User: The target is a putative transcriptional regulator from Oscillospiraceae, possibly just one domain of it.

Target sequence: MRLSEAELEIMEQIWKLERPVTAAELAGPLQQKGWKPTTLLTFLARMAAKGALKVEKRGKQNVYTACVSSEQYRAAEAQELLTRLYSGNVKSMVAALYDGNALSGDQLNELRDWLESR

Starting minibinder: SNNLSSQDKKTLAGLAIALASILDAKEKGEEGKLLEIVEERAKGYSPEVAKIAKDIAKELAKKFFS

Here is the predicted structure of the unmutated complex.
């Protein structure tokens, strides 16, 4: 599952609140985006369809709960990105992105082993 | 291969910081200071990259510190 930048901004607010939330409760923290109320509802529906949110009706309103933690999402996104961009040459990819960096050859080998053990 | 978005670059920077910090903490026996080590290594990057690095480090530490 991969969230767009707009969806991730919404997801960050949901993670921060740490409880089921309504669209109305999200509108305040997100008001600087200038979205119409229907725009926010459209994003929430897409995020639920992607499996990022659980939706429950509470009276006349929907309440939304995150299905994954921020930590789980970010780690999975990083792993998916490495897999998608480099079909078996993780060491070269990491070296190219962080040339002259803090990763040693041993650290690169441990990253490779971690990816292969999954 | 595919293009790297601005978000993709931040994710990769966060991953590199997180992995380096985990391995550094493990080598020094300072697993309880992981997030402090991440914060120190993230100096010079944006606050967003630092946040991503902390998230990745917390999740991945479950594998490396168990």
């Amino acid at each position: 599952m991969r969230l767009s930048e707009a969806e991730l901004e919404i997801m960050e607010q949901i993670w921060k609140l740490e409880r089921p939330v309504t669209a109305a409760e999200l509108a305040g923290p997100l008001q600087q985006k200038g979205w119409k109320p229907t725009t926010l509802l459209t994003f929430l529906a897409r995020m639920a369809a992607k499996g990022a949110l659980k939706v429950e009706k509470r009276g006349k309103q929907n309440v939304y709960t995150a299905c994954v933690s921020s930590e789980q999402y970010r780690a999975a996104e990083a792993q998916e990105l490495l897999t998608r961009l480099y079909s078996g040459n993780v060491k070269s990819m990491v070296a190219a992105l962080y040339d002259g960096n803090a990763l040693s050859g041993d650290q690169l080998n441990e990253l490779r082993d971690w990816l292969e053990s999954r | 291969s595919n293009n790297l978005s601005s978000q993709d670059k931040k994710t990769l920077a966060g991953l590199a910081i997180a992995l380096a910090s985990i391995l550094d903490a493990k080598e020094k026996g300072e697993e309880g200071k992981l997030l402090e080590i991440v914060e120190e290594r993230a100096k010079g990057y944006s606050p967003e990259v630092a946040k991503i690095a902390k998230d990745i480090a917390k999740e991945l530490a479950k594998k490396f510190f168990s």

Where does the binder sit?

Reply: It covers a mostly helical site. Binder helix 1 lies along target E77, A78, L81 and L82 and reaches L111, while helix 3 meets target S70, E71, R74 and W114. All structures and binding outcomes here come from computation, with nothing measured.

User: The first round is S1M, at the binder's N-terminus. What happens?

Reply: Predicted binding is about the same. S1 has no stable contact with the target, and the variant cannot be placed reliably, so the methionine's role is unclear. The starting design remains the baseline.

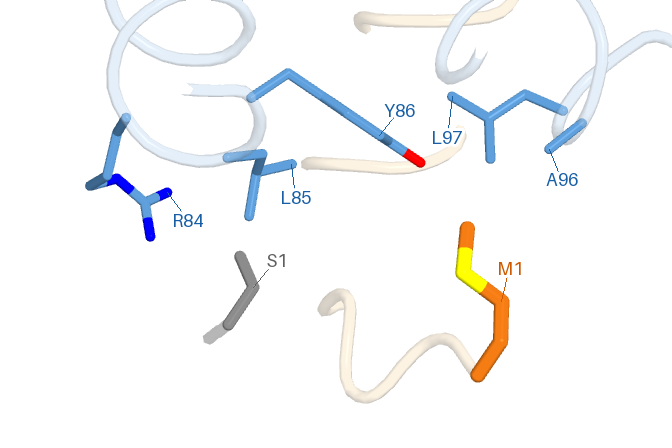
S1M overlaid on the earlier pose near target R84, L85 and Y86, with the old side chain gray, the new one orange and target residues blue. Throughout, dashed lines are the polar contacts of just the one model drawn; the text goes by what most predictions agree on, which may be fewer bonds.

User: What about D8T, in helix 1?

Reply: It is predicted to weaken binding and is dropped. Binder D8 forms salt bridges with target R2 and R84 and touches L81. The variant's pose is uncertain, but a neutral threonine would forfeit that charge pairing.

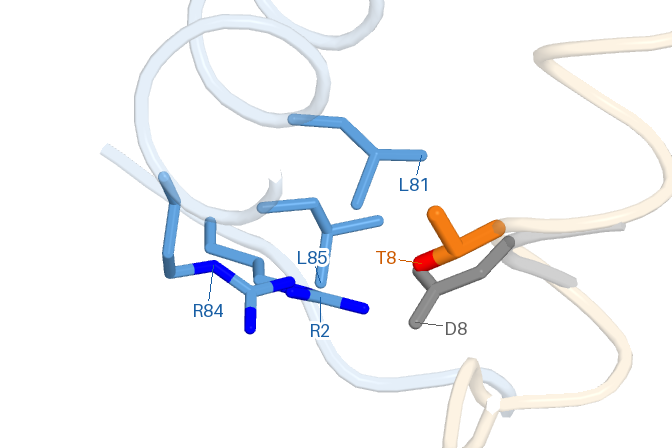
D8T overlaid on the earlier pose, with target R2, L81 and R84.

User: And L60V, in helix 3?

Reply: Predicted binding hardly changes, so the baseline stays. Binder L60 rests against target W114, while the shorter valine makes no lasting contact. That suggests this contact contributes little.

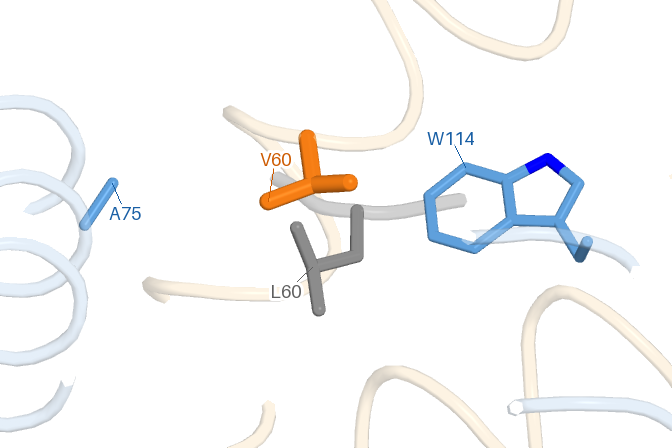
L60V with target A75 and W114.

User: How do L19A in helix 1 and I56A in helix 3 fare together?

Reply: They make a poorer predicted binder and are not kept. Binder L19 meets target L111, and I56 lies against R74. Alanines would remove much of that nonpolar surface, but no dependable pose emerges and neither mutation is isolated.

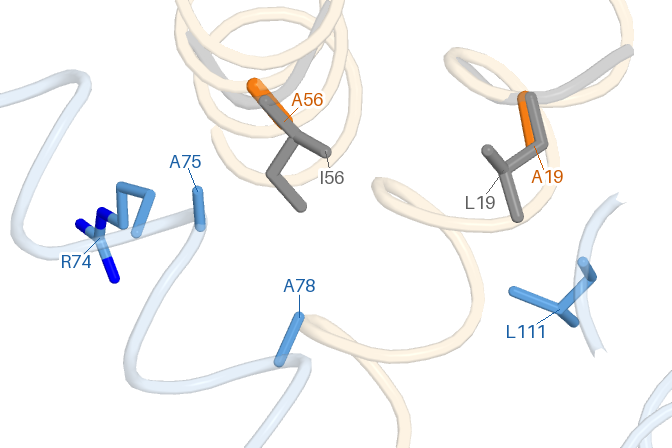
L19A and I56A overlaid on the earlier pose, with target R74, A78 and L111.

User: What does E59R do in helix 3?

Reply: It is predicted to impair binding, leaving the baseline unchanged. Binder E59 nestles against target E71, Q72 and A75. Arginine might seem a natural partner for E71, but the variant has no trustworthy pose, and the contacts don't explain the loss.

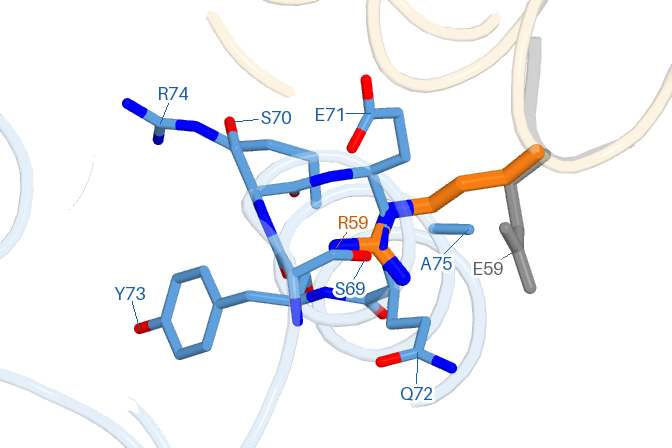
E59R overlaid on the earlier pose, with target E71, Q72 and A75.

User: Suppose L15W, in helix 1, is combined with E59S.

Reply: The pair is predicted to weaken binding and is discarded. Binder L15 fits against target A78 and L82, where tryptophan may be too bulky, while serine offers less surface than E59. With the pose unresolved, either could be responsible.

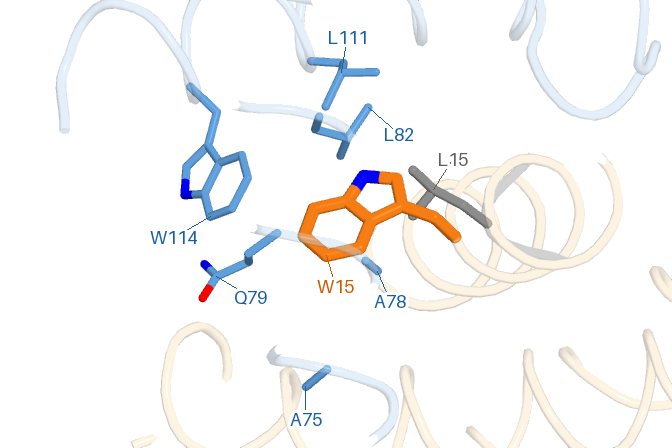
L15W with target A78, L82 and W114.

User: And D8T with E59I?

Reply: This is also a poorer predicted binder, so neither is kept. Its placement is uncertain. Losing the D8 salt bridges could suffice, since D8T does worse alone, and the isoleucine's effect remains unknown.

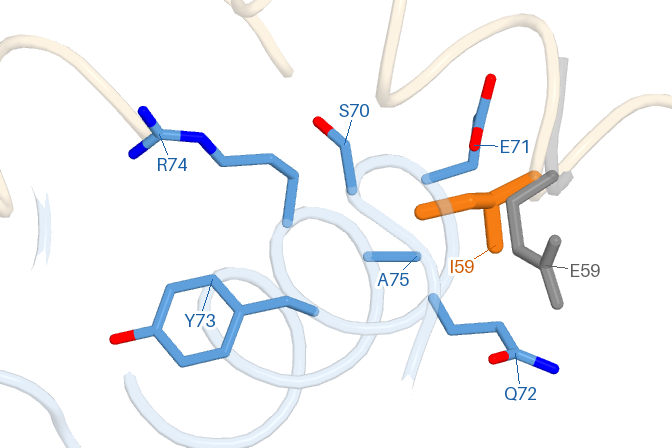
E59I overlaid on the earlier pose, with target E71, Q72 and A75.

User: What comes of D55H, in helix 3?

Reply: Predicted binding weakens, and D55 stays. That aspartate hydrogen-bonds to target S70 and touches E71 and R74. Histidine would ease the like-charge approach to E71, but its ring may not preserve the hydrogen bond or the fit. No reliable pose is available to check this.

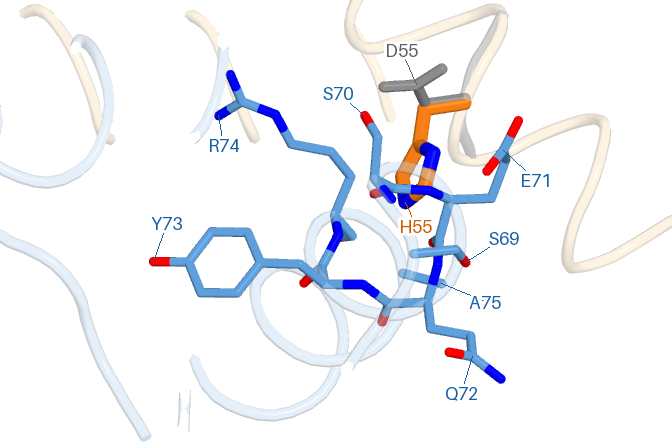
D55H overlaid on the earlier pose, with target S70, E71 and R74.

User: How about I52F, a turn earlier in that helix?

Reply: The mutation is predicted to impair binding and is set aside. Binder I52 leans on target R74. A rigid aromatic ring may fit there less well, though the variant's binding geometry is unresolved.

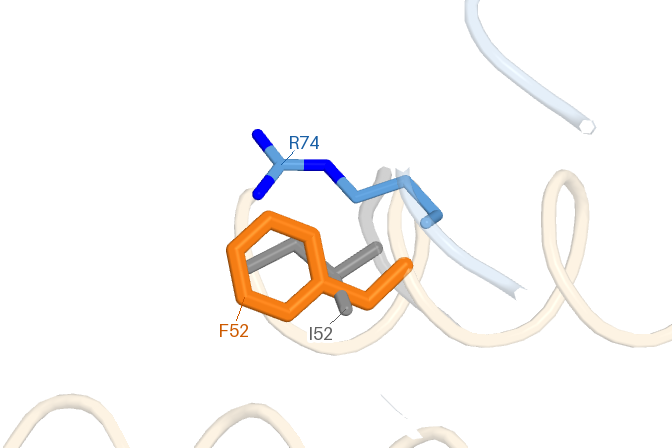
I52F with target R74.

User: Next is D8P with K63R, near the end of helix 3.

Reply: Together they give a poorer predicted binder, with no settled pose, and are dropped. Proline removes the D8 charge and can distort a helix. Binder K63 touches target W114 near R118, and arginine would retain that like-charge pairing. Their effects cannot be separated.

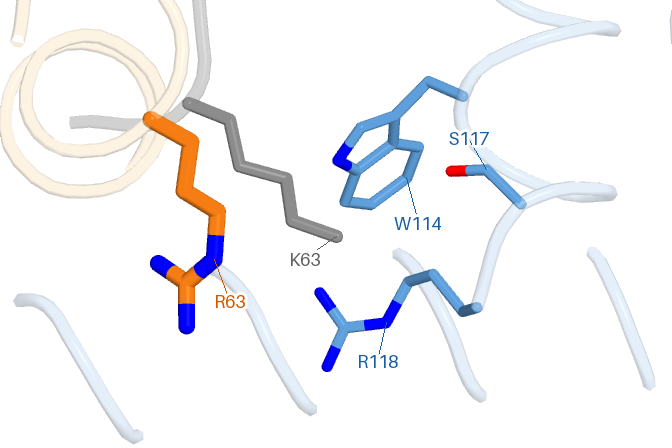
K63R overlaid on the earlier pose, with target W114 and R118.

User: What about L12I and L23V, both in helix 1?

Reply: Predicted binding is essentially unchanged, as is the baseline. Binder I12 retains the leucine's contacts with target L81 and L97. L23 lies against target Q107 and E110, whereas V23 only grazes L103 and L111. The binder shifts and its L15 leaves target L82, apparently at little net cost.

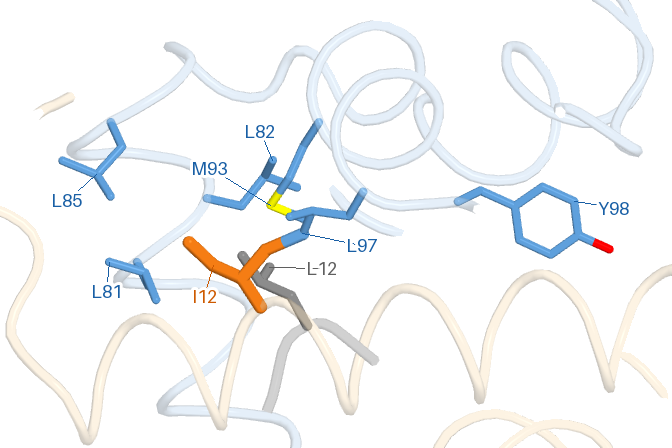
L12I with target L81, L82 and L97.

User: And E59D with K63R?

Reply: Although both preserve charge, they are predicted to weaken binding and are not retained. The shorter aspartate may fit less well against target E71, Q72 and A75. However, the pose is uncertain, and K63R could contribute.

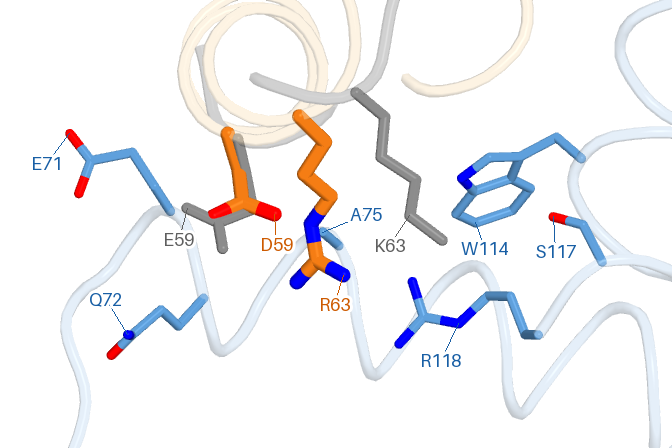
E59D and K63R overlaid on the earlier pose, with target E71, Q72, W114 and R118.

User: What happens with Q7R in helix 1 and I37F in helix 2?

Reply: They are predicted to improve binding greatly, and both enter the baseline. Binder Q7 only brushes target L8 and R74. R7 forms salt bridges with target E5 and E77 and hydrogen-bonds to Y73 and the L3 backbone, despite the nearby positive charges of R2 and R74. Meanwhile, binder D8 loses its bridge to R84, and T11 its hydrogen bond to E77.

Neither residue at binder position 37 makes steady contact with the target. The arginine's polar network is thus the likelier explanation, but this round does not isolate it.

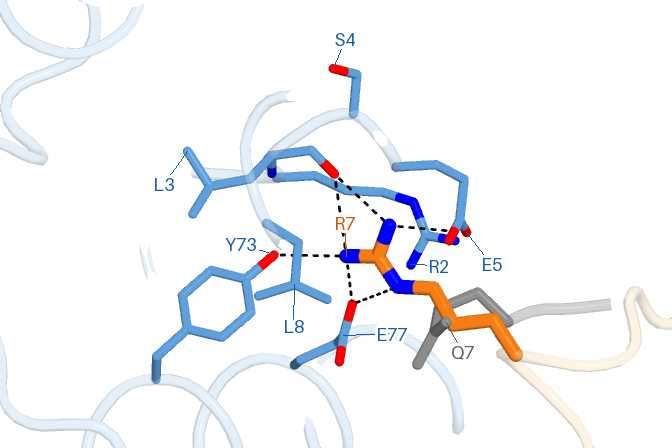
Q7R with target L3, E5, Y73 and E77.

User: On that baseline, how do L12F and A13V in helix 1 fare?

Reply: They leave predicted binding about level and are not carried forward. As the pose shifts, binder position 12 trades target L81 for V90 and V94, and V13 reaches L115, where alanine has no regular contact. The nonpolar contacts seem to be rearranged without net benefit.

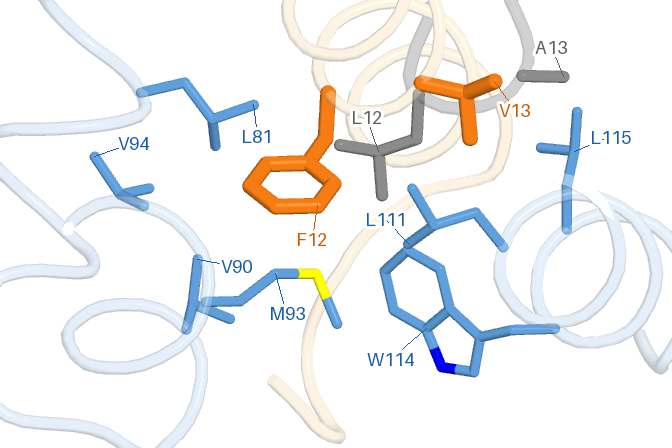
L12F and A13V with target L81, V90, V94 and L115.

User: What does R7Y do?

Reply: It makes a far poorer predicted binder, so R7 stays. Tyrosine touches target L8 and hydrogen-bonds to R74 and E77, but the salt bridges and the bonds to Y73 and L3 disappear. Elsewhere, binder D55 gains a salt bridge to target R74, while K51 comes near that same positive charge. This single mutation suggests that arginine's charge and reach matter here.

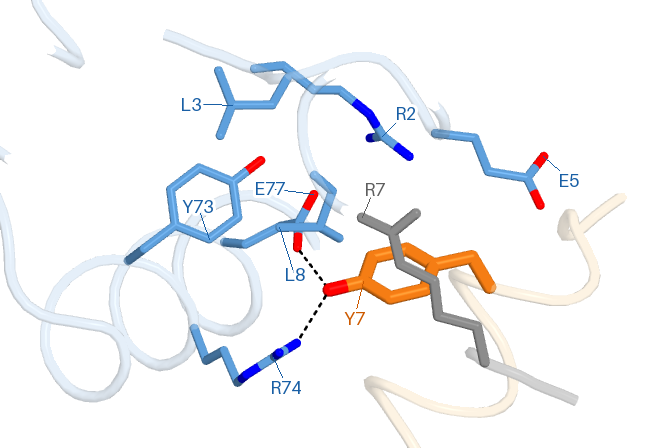
R7Y with target E5, L8, R74 and E77.

User: And A20L, further along helix 1?

Reply: It is predicted to strengthen binding by a wide margin and joins the baseline. Binder A20 merely skims target L103 and Q107, whereas leucine sits against R112, L115 and E116. Binder L15 also gains contact with target Y98. Leucine probably supplies the nonpolar bulk to engage L115 and the carbon stretches of the charged side chains around it.

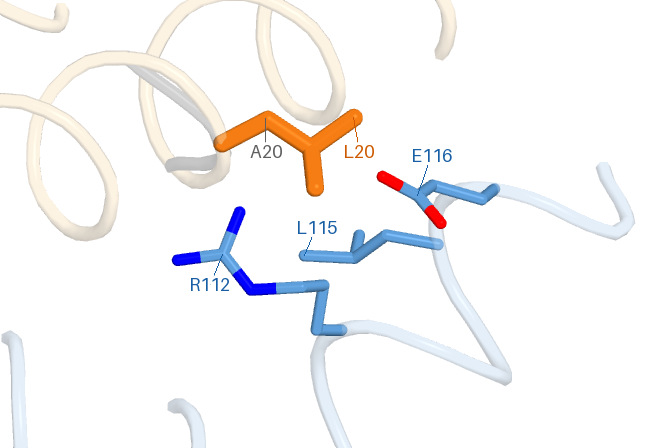
A20L with target R112, L115 and E116, the old binder overlaid on the new pose.

User: What about E31P, in a loop, with E59Y?

Reply: The combination is predicted to impair binding severely and is rejected. Binder position 31 has no stable target contact either way, and Y59 keeps the glutamate's neighbors, target E71, Q72 and A75. Yet the pose moves: binder L15 loses L82 and Y98, and L19 loses L115, although K51 gains a salt bridge to target E12. The lost nonpolar contacts may explain the decline, but either mutation could cause the shift.

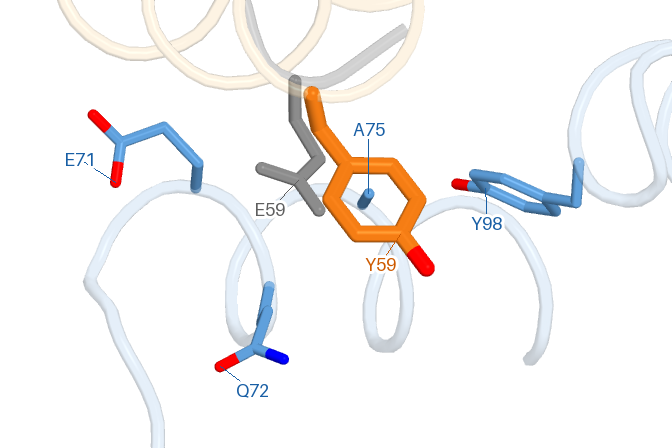
E59Y with target E71, Q72, A75 and Y98.

User: Which design comes out best overall?

Reply: The one carrying Q7R, A20L and I37F. It is a far better predicted binder than the start, with a confidently modelled interface.

Final sequence: SNNLSSRDKKTLAGLAIALLSILDAKEKGEEGKLLEFVEERAKGYSPEVAKIAKDIAKELAKKFFS

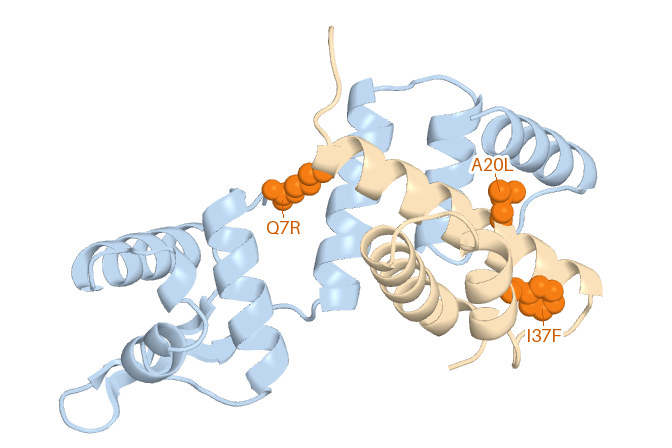
The final complex, with the target pale blue, the binder pale orange and the changed side chains as orange spheres.

User: So what does this target want from a binder?

Reply: The predictions favor charged and nonpolar anchors along helix 1. The clearest are arginine at binder position 7, reaching target E5 and E77, and leucine at 20, against target L115. Between them, they favor aspartate at 8 beside target R2, while binder L12, L15 and L19 cover target L81, L82, Y98 and L115. The final model also pairs binder D24 and E27 with target R112, and R41 with E116, though these positions are untested.

On helix 3, the predictions favor keeping I52 against target R74, D55 at S70, and E59 by E71, Q72 and A75. Every variant altering position 59 does worse, although only E59R is tested alone.

They argue against tyrosine at 7, threonine at 8, phenylalanine at 52, histidine at 55 and arginine at 59, as well as alanines at 19 and 56 together. Positions 1, 12, 13, 23 and 60 appear to tolerate the mutations tried, with no predicted gain.